# Designing a nanobody against a DUF2750 domain-containing protein, step by step

The target is a DUF2750 domain-containing protein from Bacteria.

Target sequence: MLLDRATCDANHRRFIERVVEKEMVWYLSHPAGVANSVSNDDEETTVLMFWSDRAYATRARSNGFEDYEETSMDLFDFLFRWLPGMSEDGVLAGTNWTGDLIGVECDPFELREEIESEMPVELQQNHKDRYDALNK

Starting nanobody, the first template (both chains are numbered sequentially): QVQLVESGGGLVQAGGTLKLSCAASGSIFSITEVAWYRQAPGKQRELVASITESGRTDYADSVKGRFTISKDNAENTLYLRMNSLKPEDTAVYYCKATEVDLWEATVYWGQGTQVTVSS

Modelled complex:
Amino acid sequence: MLLDRATCDANHRRFIERVVEKEMVWYLSHPAGVANSVSNDDEETTVLMFWSDRAYATRARSNGFEDYEETSMDLFDFLFRWLPGMSEDGVLAGTNWTGDLIGVECDPFELREEIESEMPVELQQNHKDRYDALNK
Amino acid sequence: QVQLVESGGGLVQAGGTLKLSCAASGSIFSITEVAWYRQAPGKQRELVASITESGRTDYADSVKGRFTISKDNAENTLYLRMNSLKPEDTAVYYCKATEVDLWEATVYWGQGTQVTVSS
Repeated sequence: MLLDRATCDANHRRFIERVVEKEMVWYLSHPAGVANSVSNDDEETTVLMFWSDRAYATRARSNGFEDYEETSMDLFDFLFRWLPGMSEDGVLAGTNWTGDLIGVECDPFELREEIESEMPVELQQNHKDRYDALNK
Repeated sequence: QVQLVESGGGLVQAGGTLKLSCAASGSIFSITEVAWYRQAPGKQRELVASITESGRTDYADSVKGRFTISKDNAENTLYLRMNSLKPEDTAVYYCKATEVDLWEATVYWGQGTQVTVSS
């Protein structure tokens, strides 16, 4: 009953903590695109899945994504390229979903705010400096 | 199109060192991640090490502490320094580059370079 929700919330919180710590985000890639699912709340809404650890992405492969490859990106690219693009496309983020593809669905803008609220000030400034340098 | 060419493989005694190189040709501006994979006969291809655009790295447990991935963006070249080589490291080593946007991923593979570690 509530055990599955508590697990999903714990996995989500771990996602936030670890992506800030490692400054990396994992996903599954394939020539047909990145691993995705359909929202539980809206069957026309796509959810892209992301993991804080390679091992979590590996476990998700075993449930329909065996031909996909674990792939990583910088946290900077996730926050400044992927989440904004997902927001424009009306796409949600799934964070640390289990191998059964169960987990929290996040609005990209809210997810970015949540991650940034956990970032040390020095990291936030580093990201701002990188962003400003790319947009001169 | 990105083309990837590996070099630096060969025969080496256990405990030895090799440095693999992967030269990229063409544009790599959209590349999200570059990585080394290996495939031993009769086994599935496995991730050895990966490096993000900004230089964050990840390693398979079996190679941590022995292998080092690095890259030179100015030369469009990816490296794998392999120390303390074991016979179990014998495999064809492949360079991989992934170019991804939200809806499409293009994966580029090199042709591979053979590494053979004798006891």

Every structure and every effect described here is computed by a prediction model, and none has been confirmed by experiment.

Step 1. The first variant carries K96→Y/A105→Y, two mutations in CDR3. It is predicted to be a much looser binder than the template, so the template stays as it is. In the template, K96 lies near the target's E69, E70 and T71, and A105 lies near the target's S29, H30 and P31, both without firm contact. For the variant, the model settles on no dependable arrangement, so the new tyrosines' contacts cannot be read. One plausible cost is the loss of lysine's positive charge beside two target glutamates, but the pair does not show which mutation matters more.

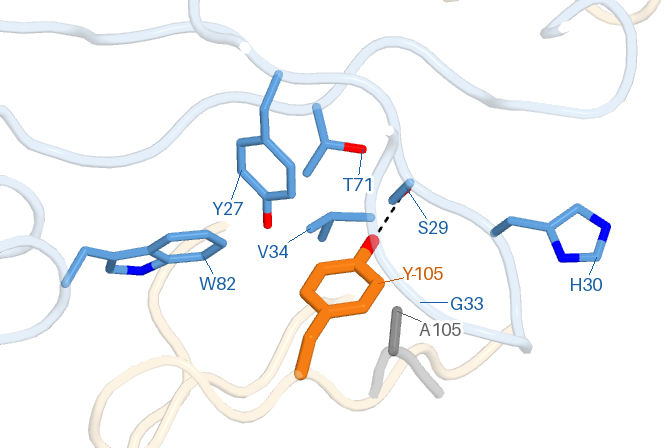
The binder's A105→Y mutation, with the old side chain in gray, the new one in orange and the target's Y27, S29, H30, G33, V34, T71 and W82 in blue. Dashes in these pictures mark polar contacts in a single prediction; the text goes by what most predictions agree on, which may be fewer bonds.

Step 2. Next comes S54→K/D58→N, both in CDR2. For binding to the target, this pair is predicted to be strongly detrimental, and the template is kept. In the template, S54 hydrogen-bonds to the target's D74 through both its backbone and its side chain, while D58 packs on the target's W26 and forms a salt bridge with the target's R54. The variant's pose is too uncertain to show what replaces these contacts. Asparagine has no charge to offer the target's arginine, which may explain part of the loss. The lysine's share remains unknown.

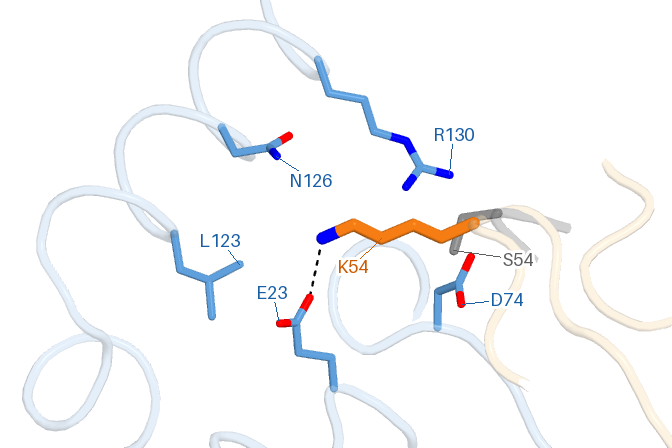
The binder's S54→K mutation, with the target's E23, D74, L123, N126 and R130.

Step 3. The mutations here are T52→Y/Y59→L, again in CDR2. The predicted call is a large reduction in binding, and the template does not change. T52 sits against the target's M24 and M73 and hydrogen-bonds to the target's D74. Y59 contributes a backbone hydrogen bond to the target's R54. Once more the model gives no trustworthy pose for the variant. Tyrosine is far larger than threonine, so crowding at position 52 is a reasonable suspicion, though the change at 59 came along with it.

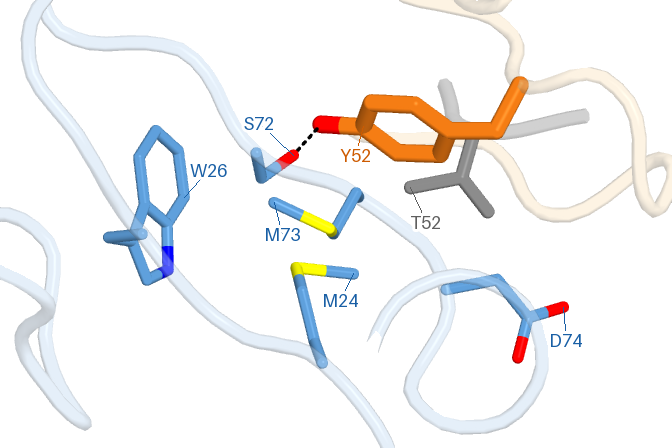
The binder's T52→Y mutation, with the target's M24, W26, S72, M73 and D74.

Step 4. This step tests a single CDR2 mutation, T57→F. The binder bearing it is predicted to stick to the target about as well as the template, which is retained. Threonine comes only loosely near the target's M24, and phenylalanine does the same. The position seems to lie at the margin of the interface, where even a large aromatic ring finds little to press against.

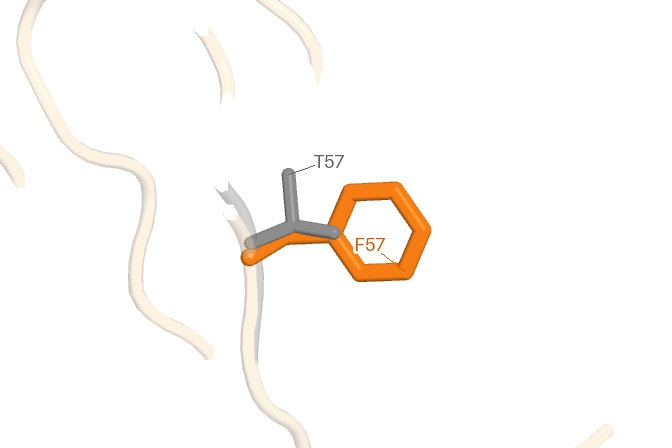
The binder's T57→F mutation, with no target residue close enough to be drawn.

Step 5. Here S54→Y in CDR2 is paired with V107→L in CDR3. Binding was evaluated for the pair, which is predicted to help, and both mutations are carried into the new template. Y54 keeps the backbone hydrogen bond to the target's D74. It gives up the serine side chain's hydrogen bond to that residue, but now packs on the target's D74 and R130. L107 packs on the target's H30 and P31, where valine had no steady contact. The neighboring E53 also gains a backbone hydrogen bond to D74. The likely benefit is that larger side chains cover more of the target, but the two mutations share the credit.

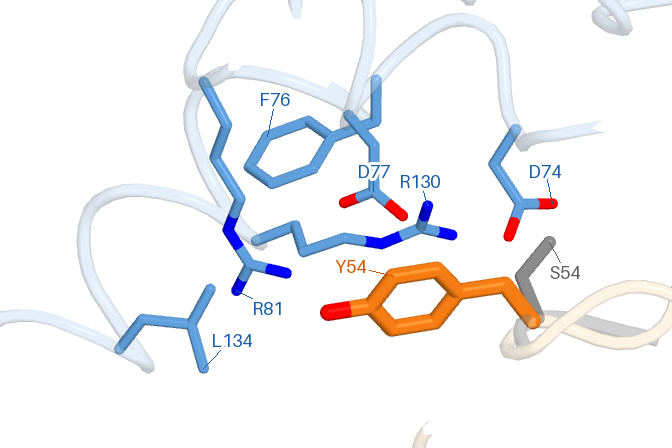
The binder's S54→Y mutation, with the target's D74, F76, D77, R81, R130 and L134.

Step 6. A single CDR3 mutation follows, L102→R. Of the two, the template and this variant, the better binder is predicted to be the variant, by a large margin, and it becomes the template. Leucine packed on the target's W82, G85 and M86. Arginine still packs on G85, adds a backbone hydrogen bond to W82 and forms salt bridges with the target's E88 and D89. A positive charge facing two acids is the natural explanation, and here no second mutation clouds it. Small shifts accompany the change: K96 now hydrogen-bonds to the target's T71, Y54 reaches F76 and T32 packs on D77, while T52, V100 and W103 each lose one packing contact.

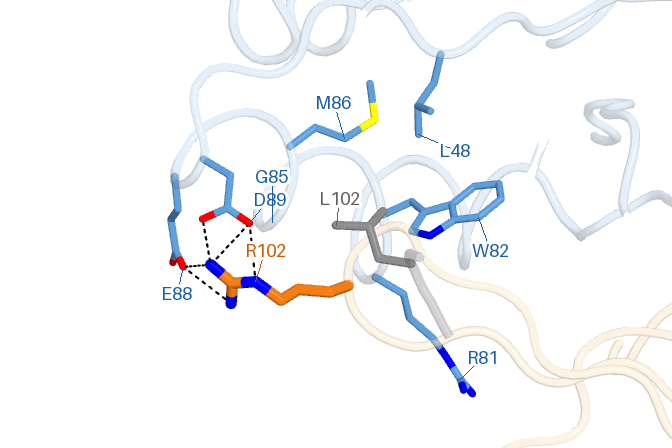
The binder's L102→R mutation, with the target's L48, R81, W82, G85, M86, E88 and D89.

Step 7. The pair T32→Y/R56→M changes CDR1 and CDR2. The variant is likely a much looser binder than the template, by prediction, so neither mutation is kept. Y32 packs on the target's W82 instead of D77. M56 still packs on the target's E23 and M24 but loses arginine's salt bridge with E23. Farther off, R102 loses its backbone hydrogen bond to W82 and its packing on G85, and W103 no longer packs on V91. A bulky tyrosine at 32 may disturb nearby contacts, though the pair leaves this unproven.

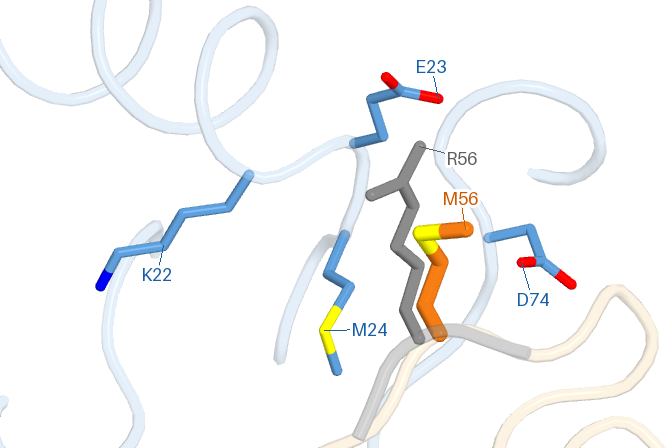
The binder's R56→M mutation, with the target's K22, E23, M24 and D74.

Step 8. Now Y54→F in CDR2 is combined with R102→F in CDR3. For binding to the target, the pair is predicted to be detrimental, and the template stands. F54 keeps every contact listed for Y54: the backbone hydrogen bond to the target's D74 and the packing on D74, F76 and R130. F102 packs on the target's G85, E88 and D89 but has neither the salt bridges nor the backbone hydrogen bond to W82. A nonpolar ring offers two acidic residues no charge or polar partner, which probably accounts for much of the drop.

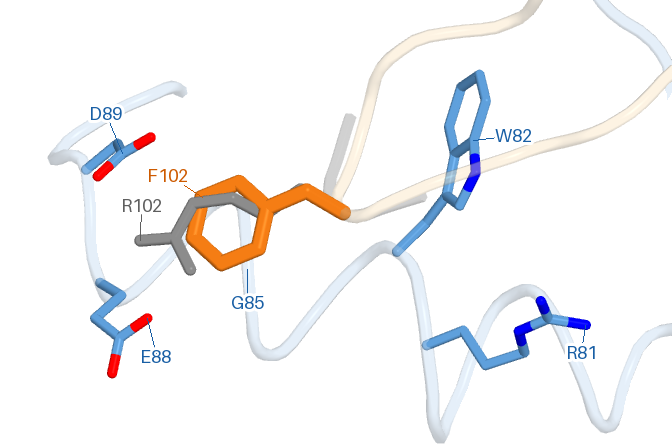
The binder's R102→F mutation, with the target's R81, W82, G85, E88 and D89.

Step 9. V100→A trims one CDR3 side chain. The predicted call is that it does nothing appreciable to binding, and the template keeps its valine. Both valine and alanine pack on the target's W82. Elsewhere, T52 gains packing on the target's S72, while R102 loses its backbone hydrogen bond to W82. A small nonpolar side chain appears to be enough at this position.

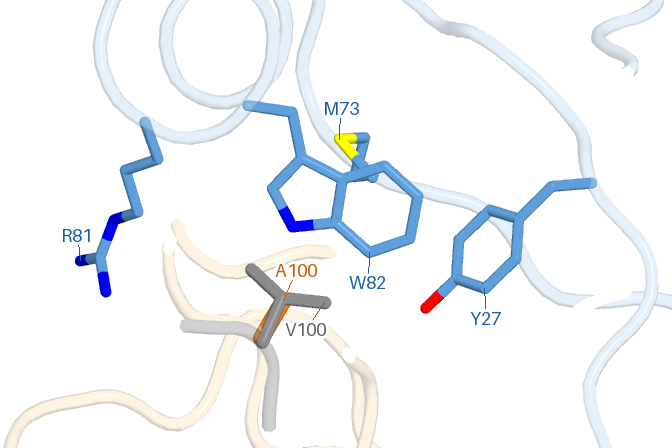
The binder's V100→A mutation, with the target's Y27, M73, R81 and W82.

Step 10. T32→M in CDR1 and Y54→W in CDR2 are tried together. The binder bearing them is predicted to stick to the target far worse than the template, which remains in place. M32 has no steady contact, whereas T32 packed on the target's D77. W54 keeps the backbone hydrogen bond to D74 and the packing on D74 and R130, but loses F76. E33 also loses its side chain's hydrogen bond to the backbone of the target's S72. Tryptophan may simply be too large for the place tyrosine occupies, but these modest contact changes do not fully explain so large a drop.

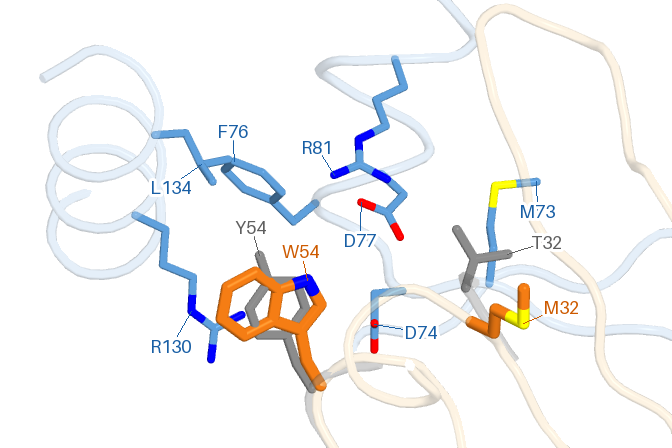
The binder's Y54→W and T32→M mutations, with the target's M73, D74, F76, D77, R81, R130 and L134.

Step 11. The next variant joins Y54→D in CDR2 with W103→V in CDR3. Binding was evaluated for the pair, which is predicted to hurt it badly, so the template is unchanged. D54 keeps its backbone hydrogen bond to D74 but places a negative charge near the target's E23 and D74. W103 packed on the target's L48, W82, G85, M86, D89 and V91 and hydrogen-bonded to D89; V103 packs only on M86. T52 and E53 also lose hydrogen bonds to D74. Charge repulsion at 54 and the loss of a broad aromatic surface at 103 both fit the result, and their shares cannot be separated.

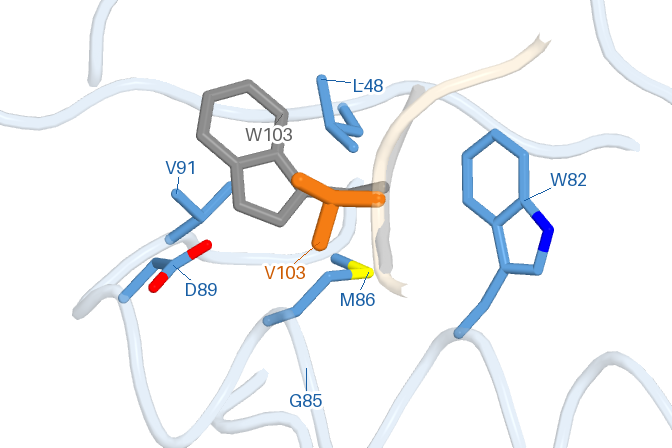
The binder's W103→V mutation, with the target's L48, W82, G85, M86, D89 and V91.

Step 12. Two CDR3 mutations are made here, V100→H/R102→M. Of the template and this variant, the better binder is predicted to be the template, and it is kept. H100 still packs on the target's W82 and adds a hydrogen bond to Y27. M102 makes no steady contact, so the salt bridges with E88 and D89 disappear, and T32 stops packing on D77. Methionine carries no charge to meet the two acids, which probably outweighs the new bond at 100.

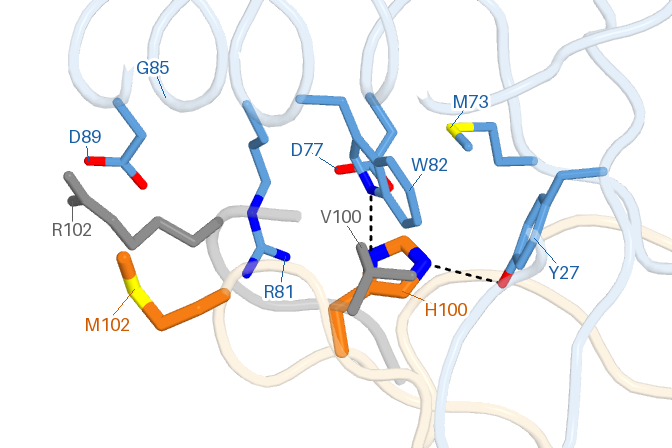
The binder's V100→H and R102→M mutations, with the target's Y27, M73, D77, R81, W82, G85 and D89.

Step 13. E33→N in CDR1 is paired with T98→S in CDR3. The variant is likely a looser binder than the template, according to the prediction, and is set aside. N33 retains all of E33's listed contacts: packing on the target's T71 and S72, and hydrogen bonds to S72 and its backbone. S98 only brushes T71, on which T98 packed. At a distance, E53 loses a salt bridge with the target's R81, T32 loses D77 and Y54 loses F76, while T52 gains M24. The contacts at the mutated positions explain little of this result.

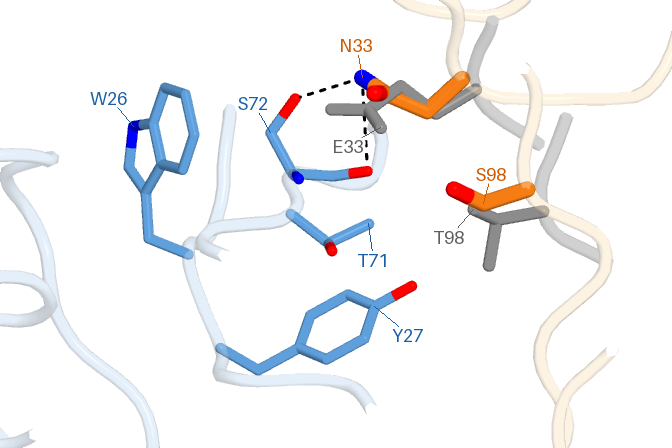
The binder's E33→N and T98→S mutations, with the target's W26, Y27, T71 and S72.

Step 14. T52→R in CDR2 now accompanies the same T98→S. For binding to the target, the pair is predicted to be strongly detrimental, and the template holds. T52 packs on the target's M73 and D74 and hydrogen-bonds to D74, while T98 packs on T71. The variant yields no reliable pose. Arginine's charge might seem welcome beside D74, but its length may be too much for a site that holds a compact threonine.

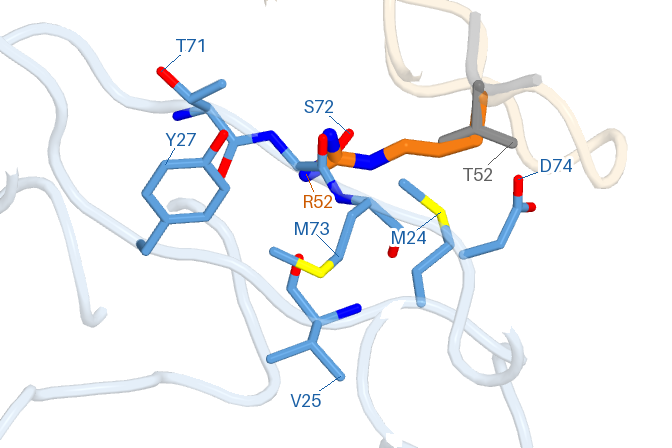
The binder's T52→R mutation laid onto the earlier design's pose, with the target's M24, V25, Y27, T71, S72, M73 and D74.

Step 15. W103→Y/A105→I changes two CDR3 positions. The predicted call is enhanced binding, and both mutations enter the template. Y103 reproduces all of W103's listed contacts, including the hydrogen bond to the target's D89. I105 spreads from Y27 alone to the target's Y27, S29, G33, V34 and W82. The side chain of Q44 gains a hydrogen bond to the backbone of E66. R102 exchanges its backbone hydrogen bond to W82 for one from its side chain to the backbone of G85, and T32 loses D77. The wider nonpolar contact at 105 is the most visible gain, although the test does not isolate it.

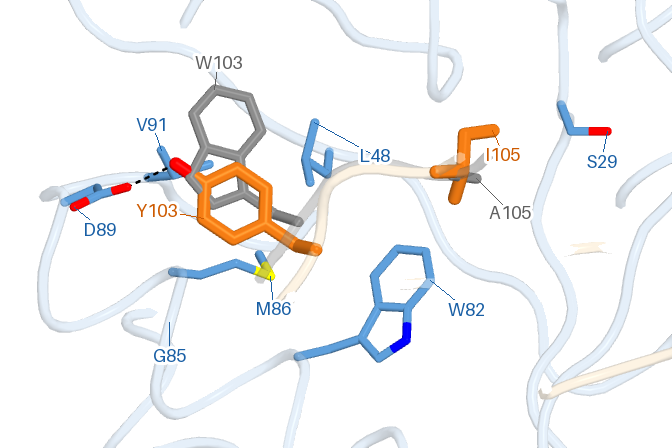
The binder's W103→Y and A105→I mutations, with the target's S29, L48, W82, G85, M86, D89 and V91.

Step 16. R56→G in CDR2 is tested with V100→A in CDR3. The binder bearing both is predicted to stick about as well as the template, which is not replaced. G56 lies only loosely near the target's M24 and D74, so the salt bridge with E23 is gone. A100 still packs on W82. R102 regains its backbone hydrogen bond to W82, while Q44 loses E66. The salt bridge at 56 therefore seems to add little, perhaps because a charged pair can form without contributing much overall.

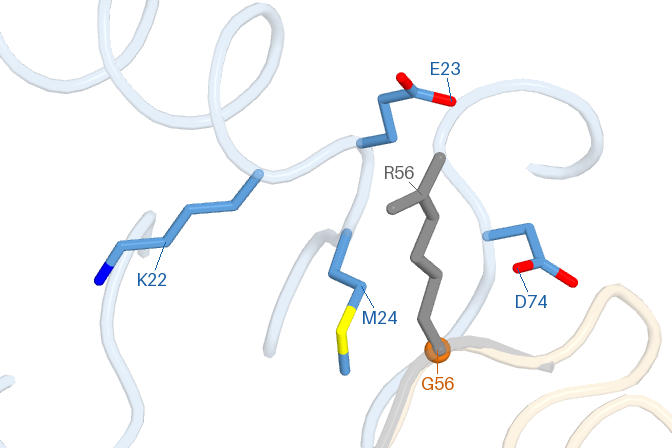
The binder's R56→G mutation, with the target's K22, E23, M24 and D74.

Step 17. Two neighboring CDR1 residues are shortened, T32→S/E33→S. Binding was evaluated for the pair, which is predicted neither to help nor to hurt, and the template stays. S32 has no steady contact, but T32 had only loose ones with the target's D74, D77 and R81. S33 loses the packing on T71 and S72, yet keeps the hydrogen bonds to S72 and its backbone, and S50 adds another to S72. A small polar side chain seems able to do the work at 33.

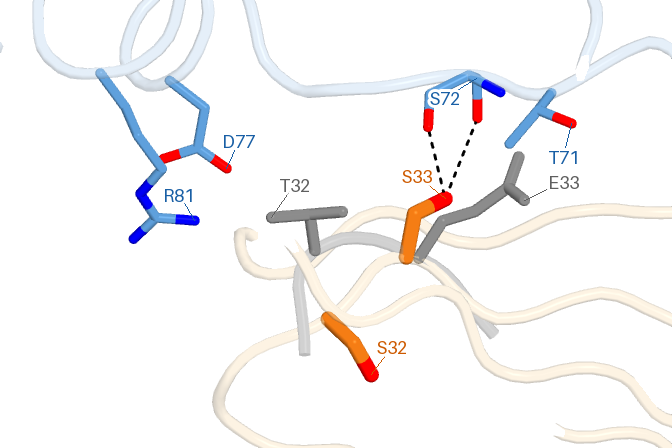
The binder's E33→S and T32→S mutations, with the target's T71, S72, D77 and R81.

Step 18. The last pair is T52→V in CDR2 and R102→H in CDR3. Of the template and this variant, neither is predicted to be the better binder, and the template is retained. V52 keeps the packing on the target's S72, M73 and D74 but loses the hydrogen bond to D74. H102 packs on G85 without the salt bridges to E88 and D89 or the hydrogen bond to the backbone of G85. E53 and Y54 lose backbone hydrogen bonds to D74, while D61 gains a salt bridge with the target's R54. That new bridge may offset some of the losses, but the contacts do not clearly explain the even result.

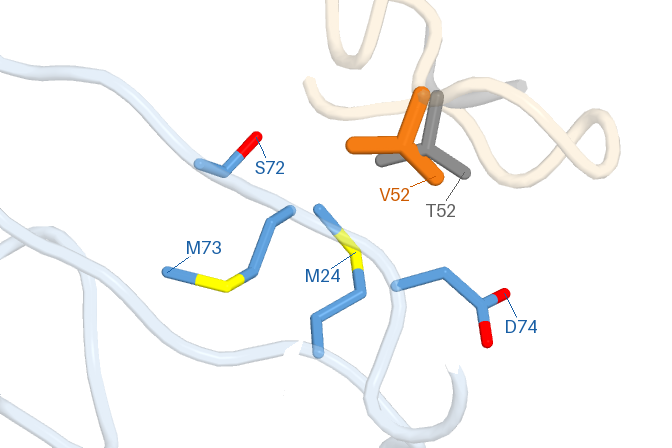
The binder's T52→V mutation, with the target's M24, S72, M73 and D74.

The best design overall is the template formed at step 15. It carries S54→Y, V107→L, L102→R, W103→Y and A105→I, and is predicted to bind far better than the starting nanobody.

Final design: QVQLVESGGGLVQAGGTLKLSCAASGSIFSITEVAWYRQAPGKQRELVASITEYGRTDYADSVKGRFTISKDNAENTLYLRMNSLKPEDTAVYYCKATEVDRYEITLYWGQGTQVTVSS

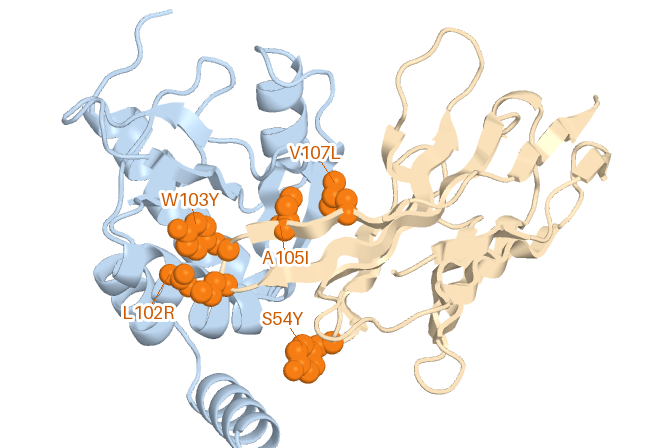
The whole final complex, with the target in pale blue, the binder in pale orange and the side chains that differ from the start as orange spheres.

What does this target want from a binder? The predictions favor a CDR3 that meets its W82 to V91 stretch with both charge and aromatic surface. Position 102 has the clearest lesson: arginine, facing E88 and D89, brings a large gain on its own. Variants with phenylalanine or methionine there fare worse, while one with histidine holds even, so a polar or positively charged side chain looks safest. Position 103 favors a broad aromatic that can also hydrogen-bond to D89; tyrosine serves, and valine appears in a much weaker pair. At 105, isoleucine accompanies a gain and tyrosine a large loss, which hints at a mid-sized nonpolar residue. Leucine at 107 is promising against H30 and P31, and position 100 needs only something small that rests on W82.

In CDR2, position 54 favors tyrosine, lying over D74, F76 and R130. Phenylalanine keeps the same contacts, but variants with lysine, tryptophan or aspartate all fall sharply, each with a partner mutation that may share the blame. Position 52 calls for a compact side chain: valine is tolerated, while the pairs containing tyrosine or arginine do very poorly. D58 is worth keeping opposite the target's R54. In CDR1, position 33 needs a small or medium polar group that can hydrogen-bond to S72, although the variant with asparagine there, changed together with T98, did worse.

Above all, the predictions advise against adding negative charge near E23 and D74, removing the positive charge opposite E88 and D89 in favor of a nonpolar side chain, and forcing bulk into position 52. Positions 56 and 57 matter less, since losing the salt bridge at 56 or adding a ring at 57 leaves the predicted binding about the same.